Client: The target is a stress-response A/B barrel domain-containing protein from Bacillota: MKHIVLIKLKERTEENQSAVAGILKKMNVLTIPYVHSFYVGEDFLNSDRSYDVLLEVDLDKNDLEKYASNPFHLMIKKEFAPYMDHSVTIDVD

The starting nanobody, numbered sequentially along its chain, is: DVQLVESGGGLVQPGGSLRLSCAASESLSGINVVAWYRQGPGEQRELVAVIARGGIQMYADSVKGRFTISRDNAKNMVYLLMSNLRPEDTAVYYCNRDEDGPWGQGTQVTVSS

Co-folded model of the target and the binder:
């Protein structure tokens, strides 16, 4: 399944996008090995409907709760929280 | 089942240092993440520091620059080096892993003059 997160920043700047993307990129198959892949993207369009940073997580449905409660993942969320205004998610097969 | 046992707590003066130990009953090489948590009086258990198998470490903002987590796979040990301790660091400290496992007894750290 794919767990997809769109992050809206308090202040949209290239520095803040890069900082949040860098934090998210500490999550990988070496740090959370039951995740199949991580993808991190920085929005380039910056339209009225744009979000600012994309996280895509590819994992088994059975690992979703383990991912959600993983201490490394939780620390990542704490680290980028000061930059974040809000986020939205979608979970798809 | 991997058991993690905390030790090294004690009474320390403000500004002091203390090293906590987390001993694993089995090889750490099979454990992806080890984390230190703490619970102050009447508070929820909070995440303090994490270390991943590859050595990548992260810290809560409240302890950044003062605490250092480290991992010795050869000794099956995880450490939390606490420096410049403050009264607000007073808590029971726990280590646990990234998968389901029982909480240990913890180790009490008291920072008081």
């Amino acid at each position: 399944m794919k767990h997809i997160v769109l992050i809206k920043l308090k202040e949209r700047t290239e520095e803040n996008q890069s900082a949040v993307a860098g934090i998210l990129k500490k999550m990988n198959v070496l740090t959370i090995p039951y995740v199949h892949s991580f993808y991190v993207g920085e929005d380039f369009l910056n339209s009225d409907r744009s979000y600012d940073v994309l996280l895509e997580v590819d994992l088994d449905k059975n690992d979703l709760e383990k991912y959600a409660s993983n201490p490394f993942h939780l620390m990542i969320k704490k680290e980028f929280a000061p930059y974040m205004d809000h986020s939205v998610t979608i979970d798809v097969d | 089942d991997v058991q993690l046992v905390e030790s090294g707590g004690g009474l320390v003066q403000p500004g002091g240092s203390l090293r906590l130990s987390c001993a694993a009953s089995e090889s750490l090489s099979g454990i992806n993440v080890v984390a230190w948590y703490r619970q102050g009086p009447g508070e929820q258990r909070e995440l303090v520091a994490v270390i991943a198998r590859g050595g990548i470490q992260m810290y809560a903002d409240s302890v950044k620059g003062r605490f250092t987590i480290s991992r010795d796979n050869a000794k099956n040990m995880v450490y939390l080096l606490m420096s410049n301790l403050r009264p607000e660091d007073t808590a029971v400290y726990y280590c646990n892993r990234d998968e389901d496992g029982p909480w240990g007894q913890g180790t009490q750290v008291t920072v008081s003059s």

Consultant: Every structure and binding outcome here is a computed prediction, not a measurement.

Client: How does Asn32→Arg + Ala35→Phe + Tyr59→Gln fare?

Consultant: It ranks lower than the starting design, which remains the parent sequence. In the parent, Asn32 and Ala35 of CDR1 rest against the target's Pro33 and Pro71, while Tyr59 of CDR2 only grazes its Met75. The mutant has no reliable modelled placement. Added bulk in CDR1 may be the trouble, but the swaps cannot be separated.

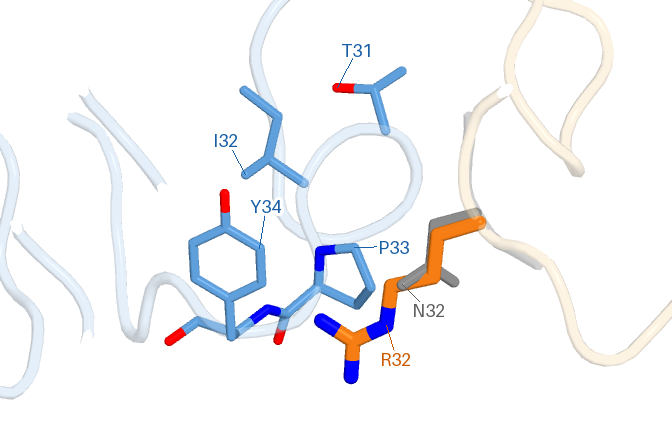
Asn32→Arg overlaid on the parent's pose near target Thr31, Ile32, Pro33 and Tyr34, with the old side chain gray, the new one orange and the target blue. Here and below, any dashes link polar atoms that lie close in one sampled model; the discussion ignores those that don't recur across predictions.

Client: What about Ala35→Val alone?

Consultant: That is predicted to bind worse, and its placement is uncertain. Alanine's methyl group meets the ring of target Pro71, so I infer there is little room for a branched side chain.

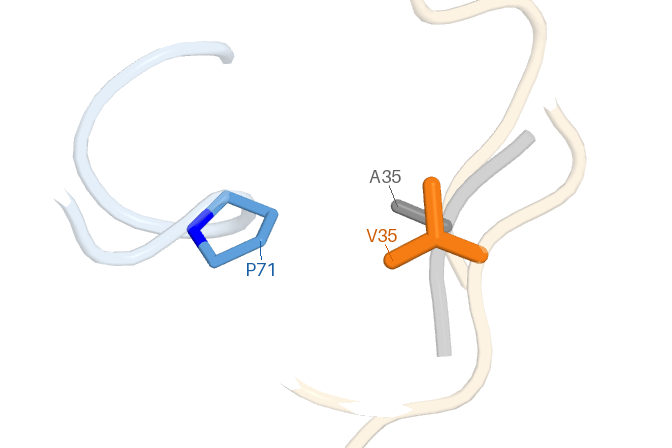
Ala35→Val beside target Pro71.

Client: And Val33→Pro in CDR1?

Consultant: It ranks about level, and the parent stays. Val33 lies against target Phe72. Proline is similarly compact and nonpolar, but with no trustworthy pose I cannot say that it keeps the contact.

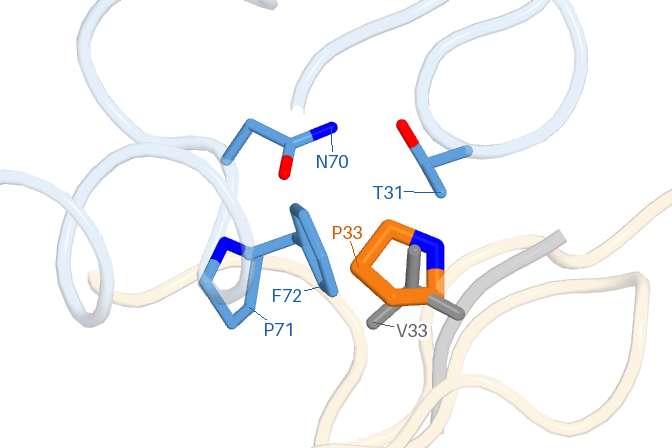
Val33→Pro with target Thr31, Asn70, Pro71 and Phe72.

Client: What does Asn32→Asp do?

Consultant: It ranks far higher and becomes the parent sequence. Aspartate has nearly asparagine's shape, adds a negative charge and still sits against target Pro33. The gains appear elsewhere: the binder's Val33 now meets target Pro71, and in CDR3, Asp98 hydrogen-bonds to target Ser69 while Glu99 forms a backbone-to-backbone hydrogen bond with it. The nanobody may settle differently as a whole, though the local contact does not explain why.

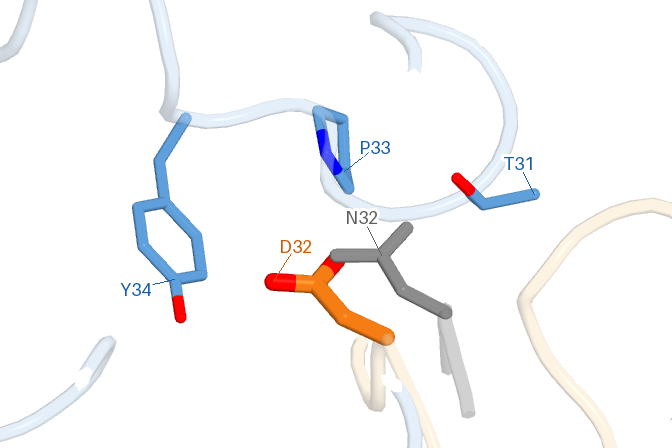
Asn32→Asp with target Thr31, Pro33 and Tyr34.

Client: How about Asp32→Tyr + Ile56→Thr + Asp98→Tyr?

Consultant: Predicted binding is far worse, with no dependable pose. Large rings replace the binder's aspartates at target Pro33 and Ser69, and a smaller, more polar residue replaces CDR2's Ile56, which leans on target Thr31 and Phe72. Any of these could contribute.

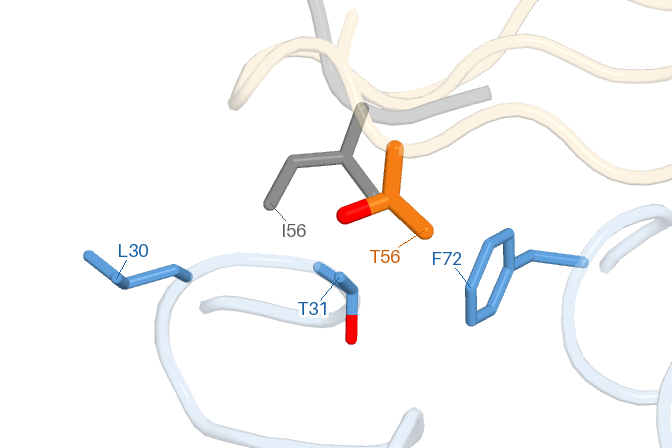
Ile56→Thr with target Leu30, Thr31 and Phe72.

Client: Does Arg53→Ser in CDR2 matter?

Consultant: The ranking hardly moves, so arginine stays. It only brushes target Pro33, and serine only brushes target Leu30. This looks like an edge position where neither length nor positive charge contributes much.

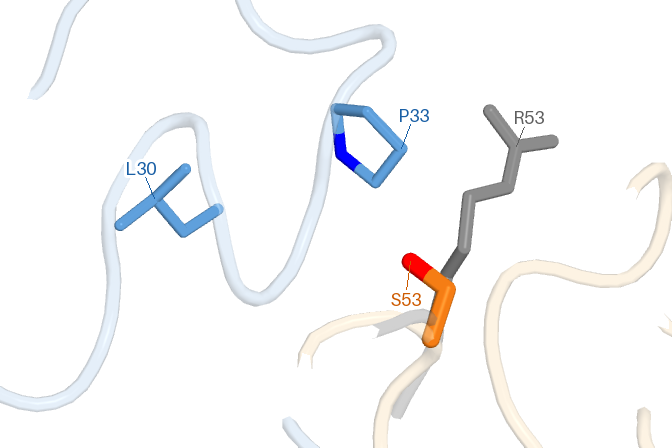
Arg53→Ser near target Leu30 and Pro33.

Client: What happens with Glu99→Asp?

Consultant: This mutant ranks lower and is set aside. The shorter side chain still touches target Leu74, but the backbone hydrogen bond to target Ser69 disappears, as do the contacts that the binder's Asp98 and Asp100 make with that serine. Removing one methylene seems to unsettle CDR3 in this parent.

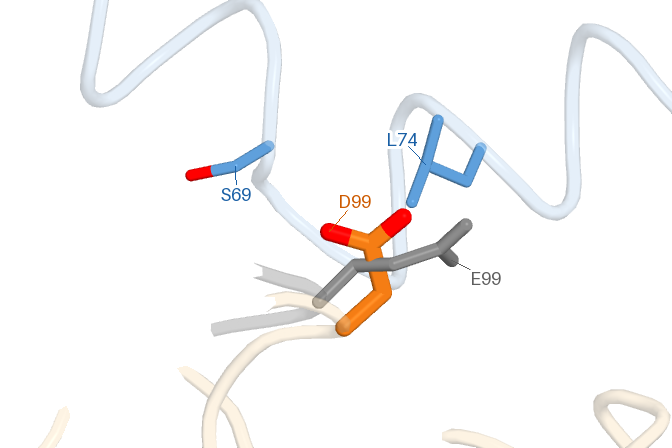
Glu99→Asp with target Ser69 and Leu74.

Client: And Ala35→Leu + Arg53→Tyr + Ile56→Ser?

Consultant: It ranks far lower, and no credible placement emerges. Leucine may crowd target Pro71, as I suspect valine does, while serine offers target Thr31 and Phe72 much less nonpolar surface than isoleucine. Tyrosine adds a ring at the interface's edge. Their separate effects are unknown.

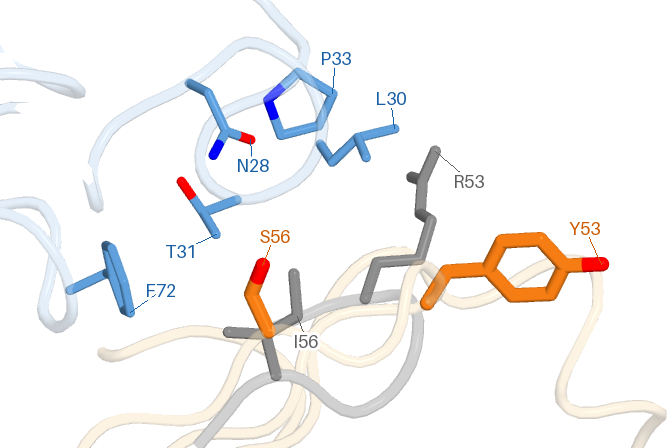
Ile56→Ser + Arg53→Tyr with target Asn28, Leu30, Thr31, Pro33 and Phe72.

Client: What does Gly54→Ser in CDR2 give?

Consultant: It is predicted to bind better and is carried forward. Glycine has no lasting contact with the target, whereas serine nestles against target Leu30 and hydrogen-bonds to its backbone. The binder's Ile56 now reaches Leu30 too. A small hydroxyl-bearing side chain plausibly suits this loop because it can approach the backbone without crowding it.

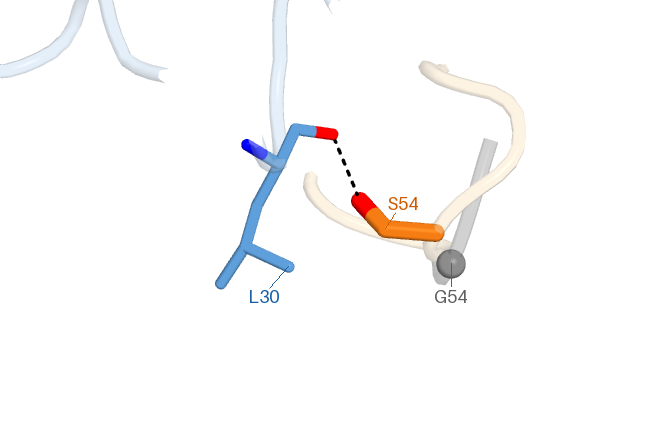
Gly54→Ser beside target Leu30.

Client: How does Glu99→Asp behave with Ser54 in place?

Consultant: Again it ranks lower, so the parent keeps glutamate. This time position 99 retains both its backbone bond to target Ser69 and its contact with target Leu74. The loss common to both mutants is the hydrogen bond from the binder's Asp98 to Ser69, suggesting that the swap acts through its neighbour.

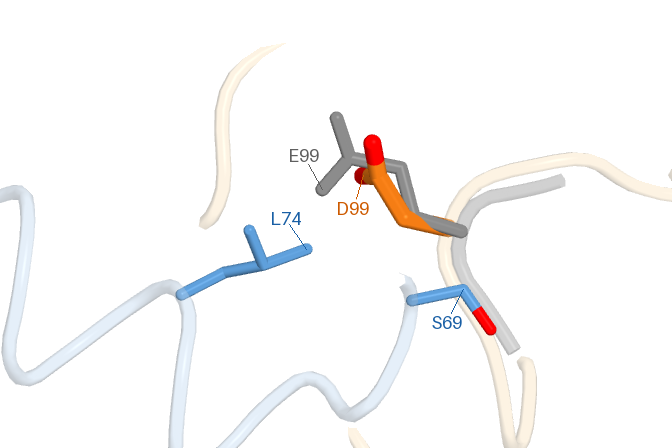
Glu99→Asp in the Ser54 design, with target Ser69 and Leu74.

Client: What about Ile56→Val?

Consultant: Predicted binding is about the same, and isoleucine stays. Valine still covers target Thr31 and Phe72 but no longer reaches Leu30. That extra reach apparently matters little when a branched, nonpolar side chain remains.

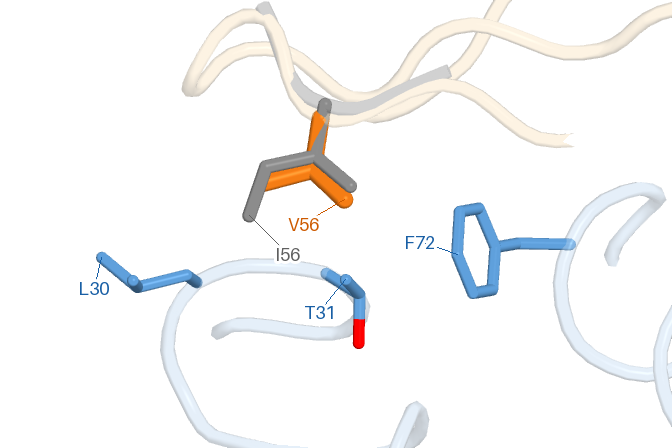
Ile56→Val with target Leu30, Thr31 and Phe72.

Client: And Arg53→Gly + Ser54→Val + Arg97→Leu?

Consultant: The mutant ranks far lower. Val54 still touches target Leu30 but has no hydroxyl, and the hydrogen bond is gone. The binder's Ile56 also loses Leu30. Gly53 gives up a faint contact with target Pro33, while Leu97 in CDR3 skims target Pro71 just as arginine does. The missing bond may matter, but so may changes in loop shape from the other swaps.

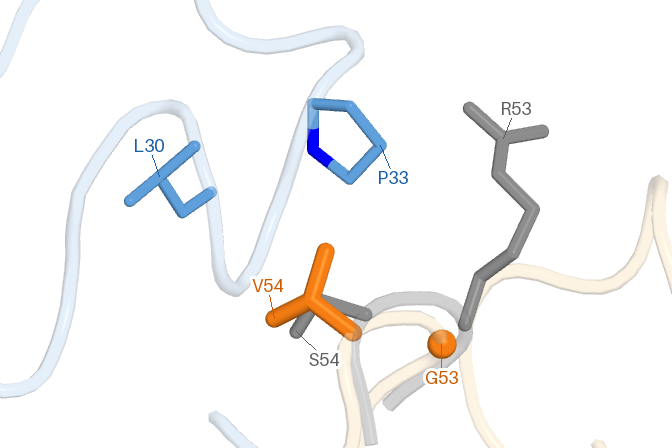
Ser54→Val + Arg53→Gly with target Leu30 and Pro33.

Client: What does Ser54→Lys do by itself?

Consultant: It is predicted to bind worse. Lysine makes only glancing contact with target Leu30 and loses the hydrogen bond to its backbone. Although lysine can donate such bonds, its amine probably sits too far out on the long chain to take serine's place.

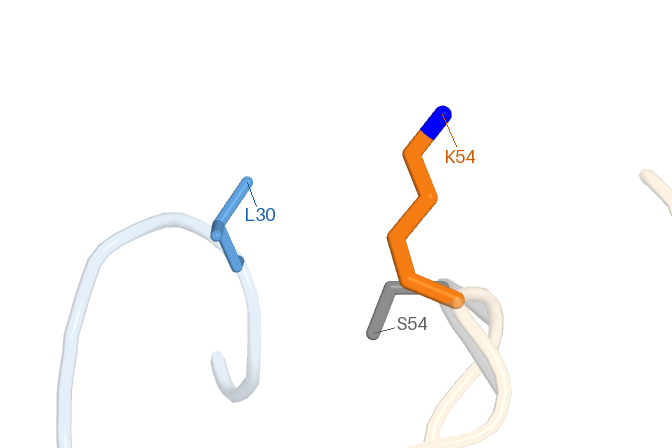
Ser54→Lys beside target Leu30.

Client: How about Val33→Phe + Ala52→Gly + Tyr59→Asn?

Consultant: That ranks far lower, without a reliable pose. It puts a large ring where the binder's Val33 meets target Pro71, removes the CDR2 methyl group lying against target Thr31 and Phe72, and changes a marginal contact with target Met75. Crowding and lost packing are both possible.

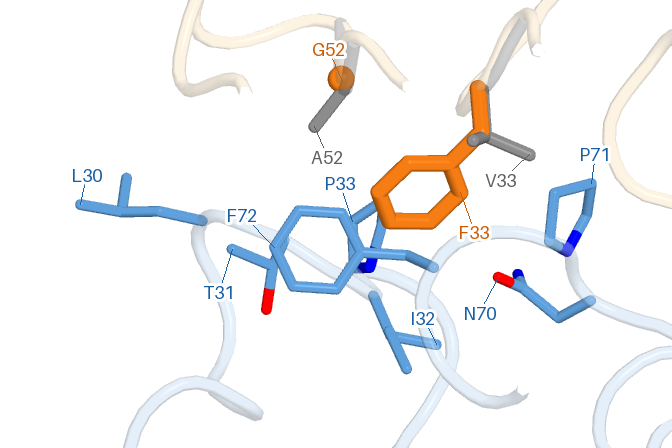
Val33→Phe + Ala52→Gly overlaid on the parent's pose, with target Leu30, Thr31, Ile32, Pro33, Asn70, Pro71 and Phe72.

Client: And Asp98→Ser?

Consultant: Its rank is essentially unchanged, and the parent stands. Serine hydrogen-bonds to target Ser69 as aspartate does, so a small polar partner seems sufficient here, with or without a charge.

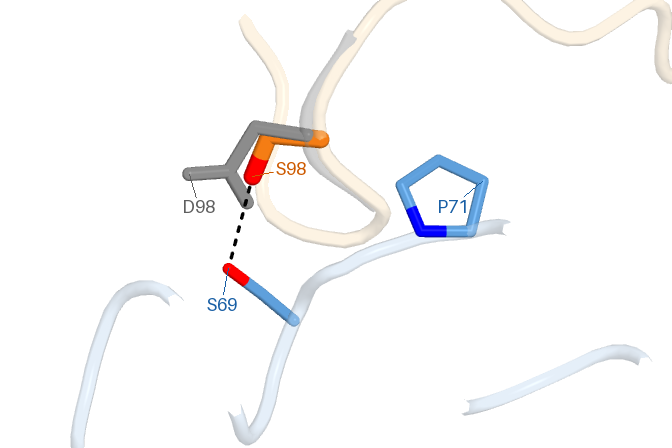
Asp98→Ser with target Ser69 and Pro71.

Client: What happens with Val33→Phe alone?

Consultant: It is predicted to bind far worse. The ring still contacts target Pro71, but other contacts fall away: the binder's framework Leu47 loses target Leu74, its Ile56 loses target Phe72, and its Met58 loses target Lys26. I infer that the bulk props the surfaces apart.

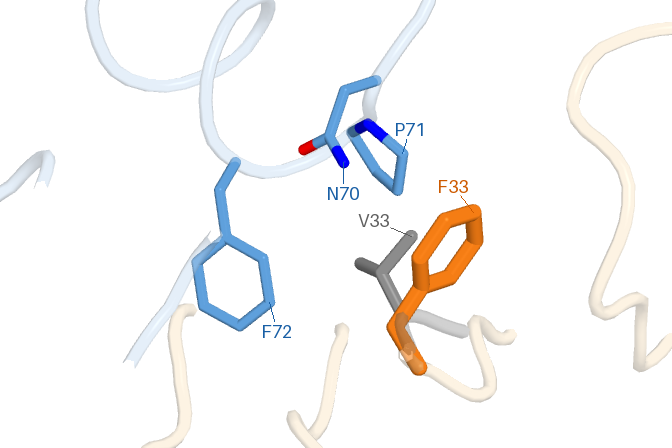
Val33→Phe with target Asn70, Pro71 and Phe72.

Client: How does Met58→Leu + Asp98→Ser + Glu99→Asp fare?

Consultant: It ranks higher, and all three swaps enter the parent sequence. In CDR2, Leu58 keeps methionine's contacts with target Phe72, Met75 and Ile76 but drops those with the charged Lys26 and Glu79. Ser98 hydrogen-bonds to target Ser69. Asp99 keeps its backbone bond to that serine and its contact with target Leu74, and now also rests against Ser69.

Leucine may suit the nonpolar patch, and Ser98 may accommodate Asp99 better than Asp98 does. Neither idea is isolated, so the credit belongs to the combination, even though Glu99→Asp alone ranks lower.

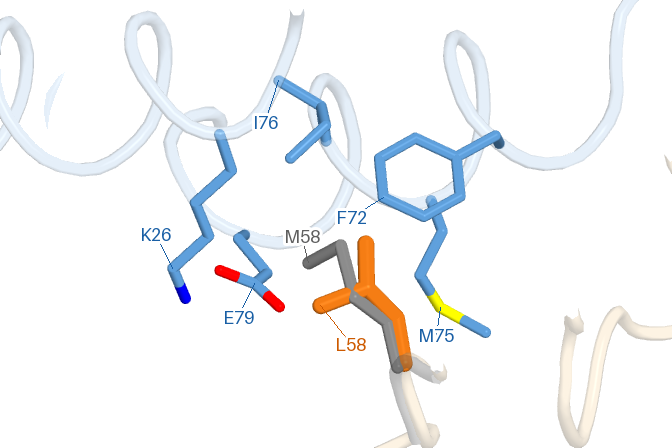
Met58→Leu with target Lys26, Phe72, Met75, Ile76 and Glu79.

Client: What about Val33→Trp?

Consultant: Predicted binding is far worse, so valine stays. No convincing pose emerges, but tryptophan is even larger than phenylalanine, and the result fits the idea of limited space beside target Pro71.

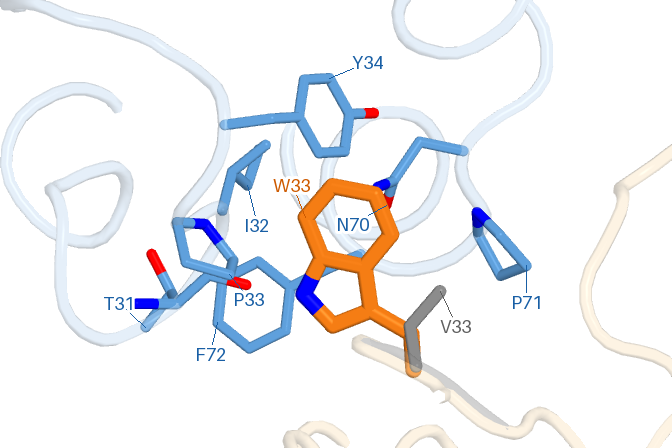
Val33→Trp overlaid on the parent's pose, with target Thr31, Ile32, Pro33, Tyr34, Asn70, Pro71 and Phe72.

Client: Which design comes out best overall?

Consultant: The one carrying Asn32→Asp + Gly54→Ser + Met58→Leu + Asp98→Ser + Glu99→Asp. It ranks far higher than the start, and its interface is modelled with confidence.

Its sequence is: DVQLVESGGGLVQPGGSLRLSCAASESLSGIDVVAWYRQGPGEQRELVAVIARSGIQLYADSVKGRFTISRDNAKNMVYLLMSNLRPEDTAVYYCNRSDDGPWGQGTQVTVSS

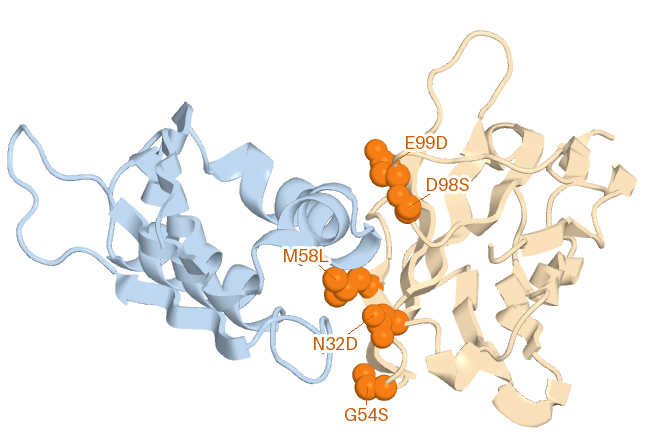
The final complex, with the target pale blue, the binder pale orange and the side chains that differ from the start as orange spheres.

Client: So what does this target want from a binder?

Consultant: The predictions favor compact, nonpolar side chains over the target's helical patch of Pro71, Phe72, Leu74, Met75 and Ile76. The binder covers it with Val33, Ala35, Leu47, Val50, Ile56 and Leu58, while Ala52 meets target Thr31. Valine serves about as well at position 56.

Around that patch, they favor short polar residues: Asp32 against target Pro33, Ser54 bonding to the backbone of target Leu30, and a CDR3 that holds target Ser69 through a hydrogen-bonding residue at 98, the backbone at 99 and contact from Asp100. Binder position 53 looks less demanding.

They argue against aromatic bulk at binder position 33, enlarging Ala35, and replacing Ser54 with a residue that loses its hydrogen bond. They also disfavor Glu99→Asp on its own, since it ranks higher only alongside Leu58 and Ser98.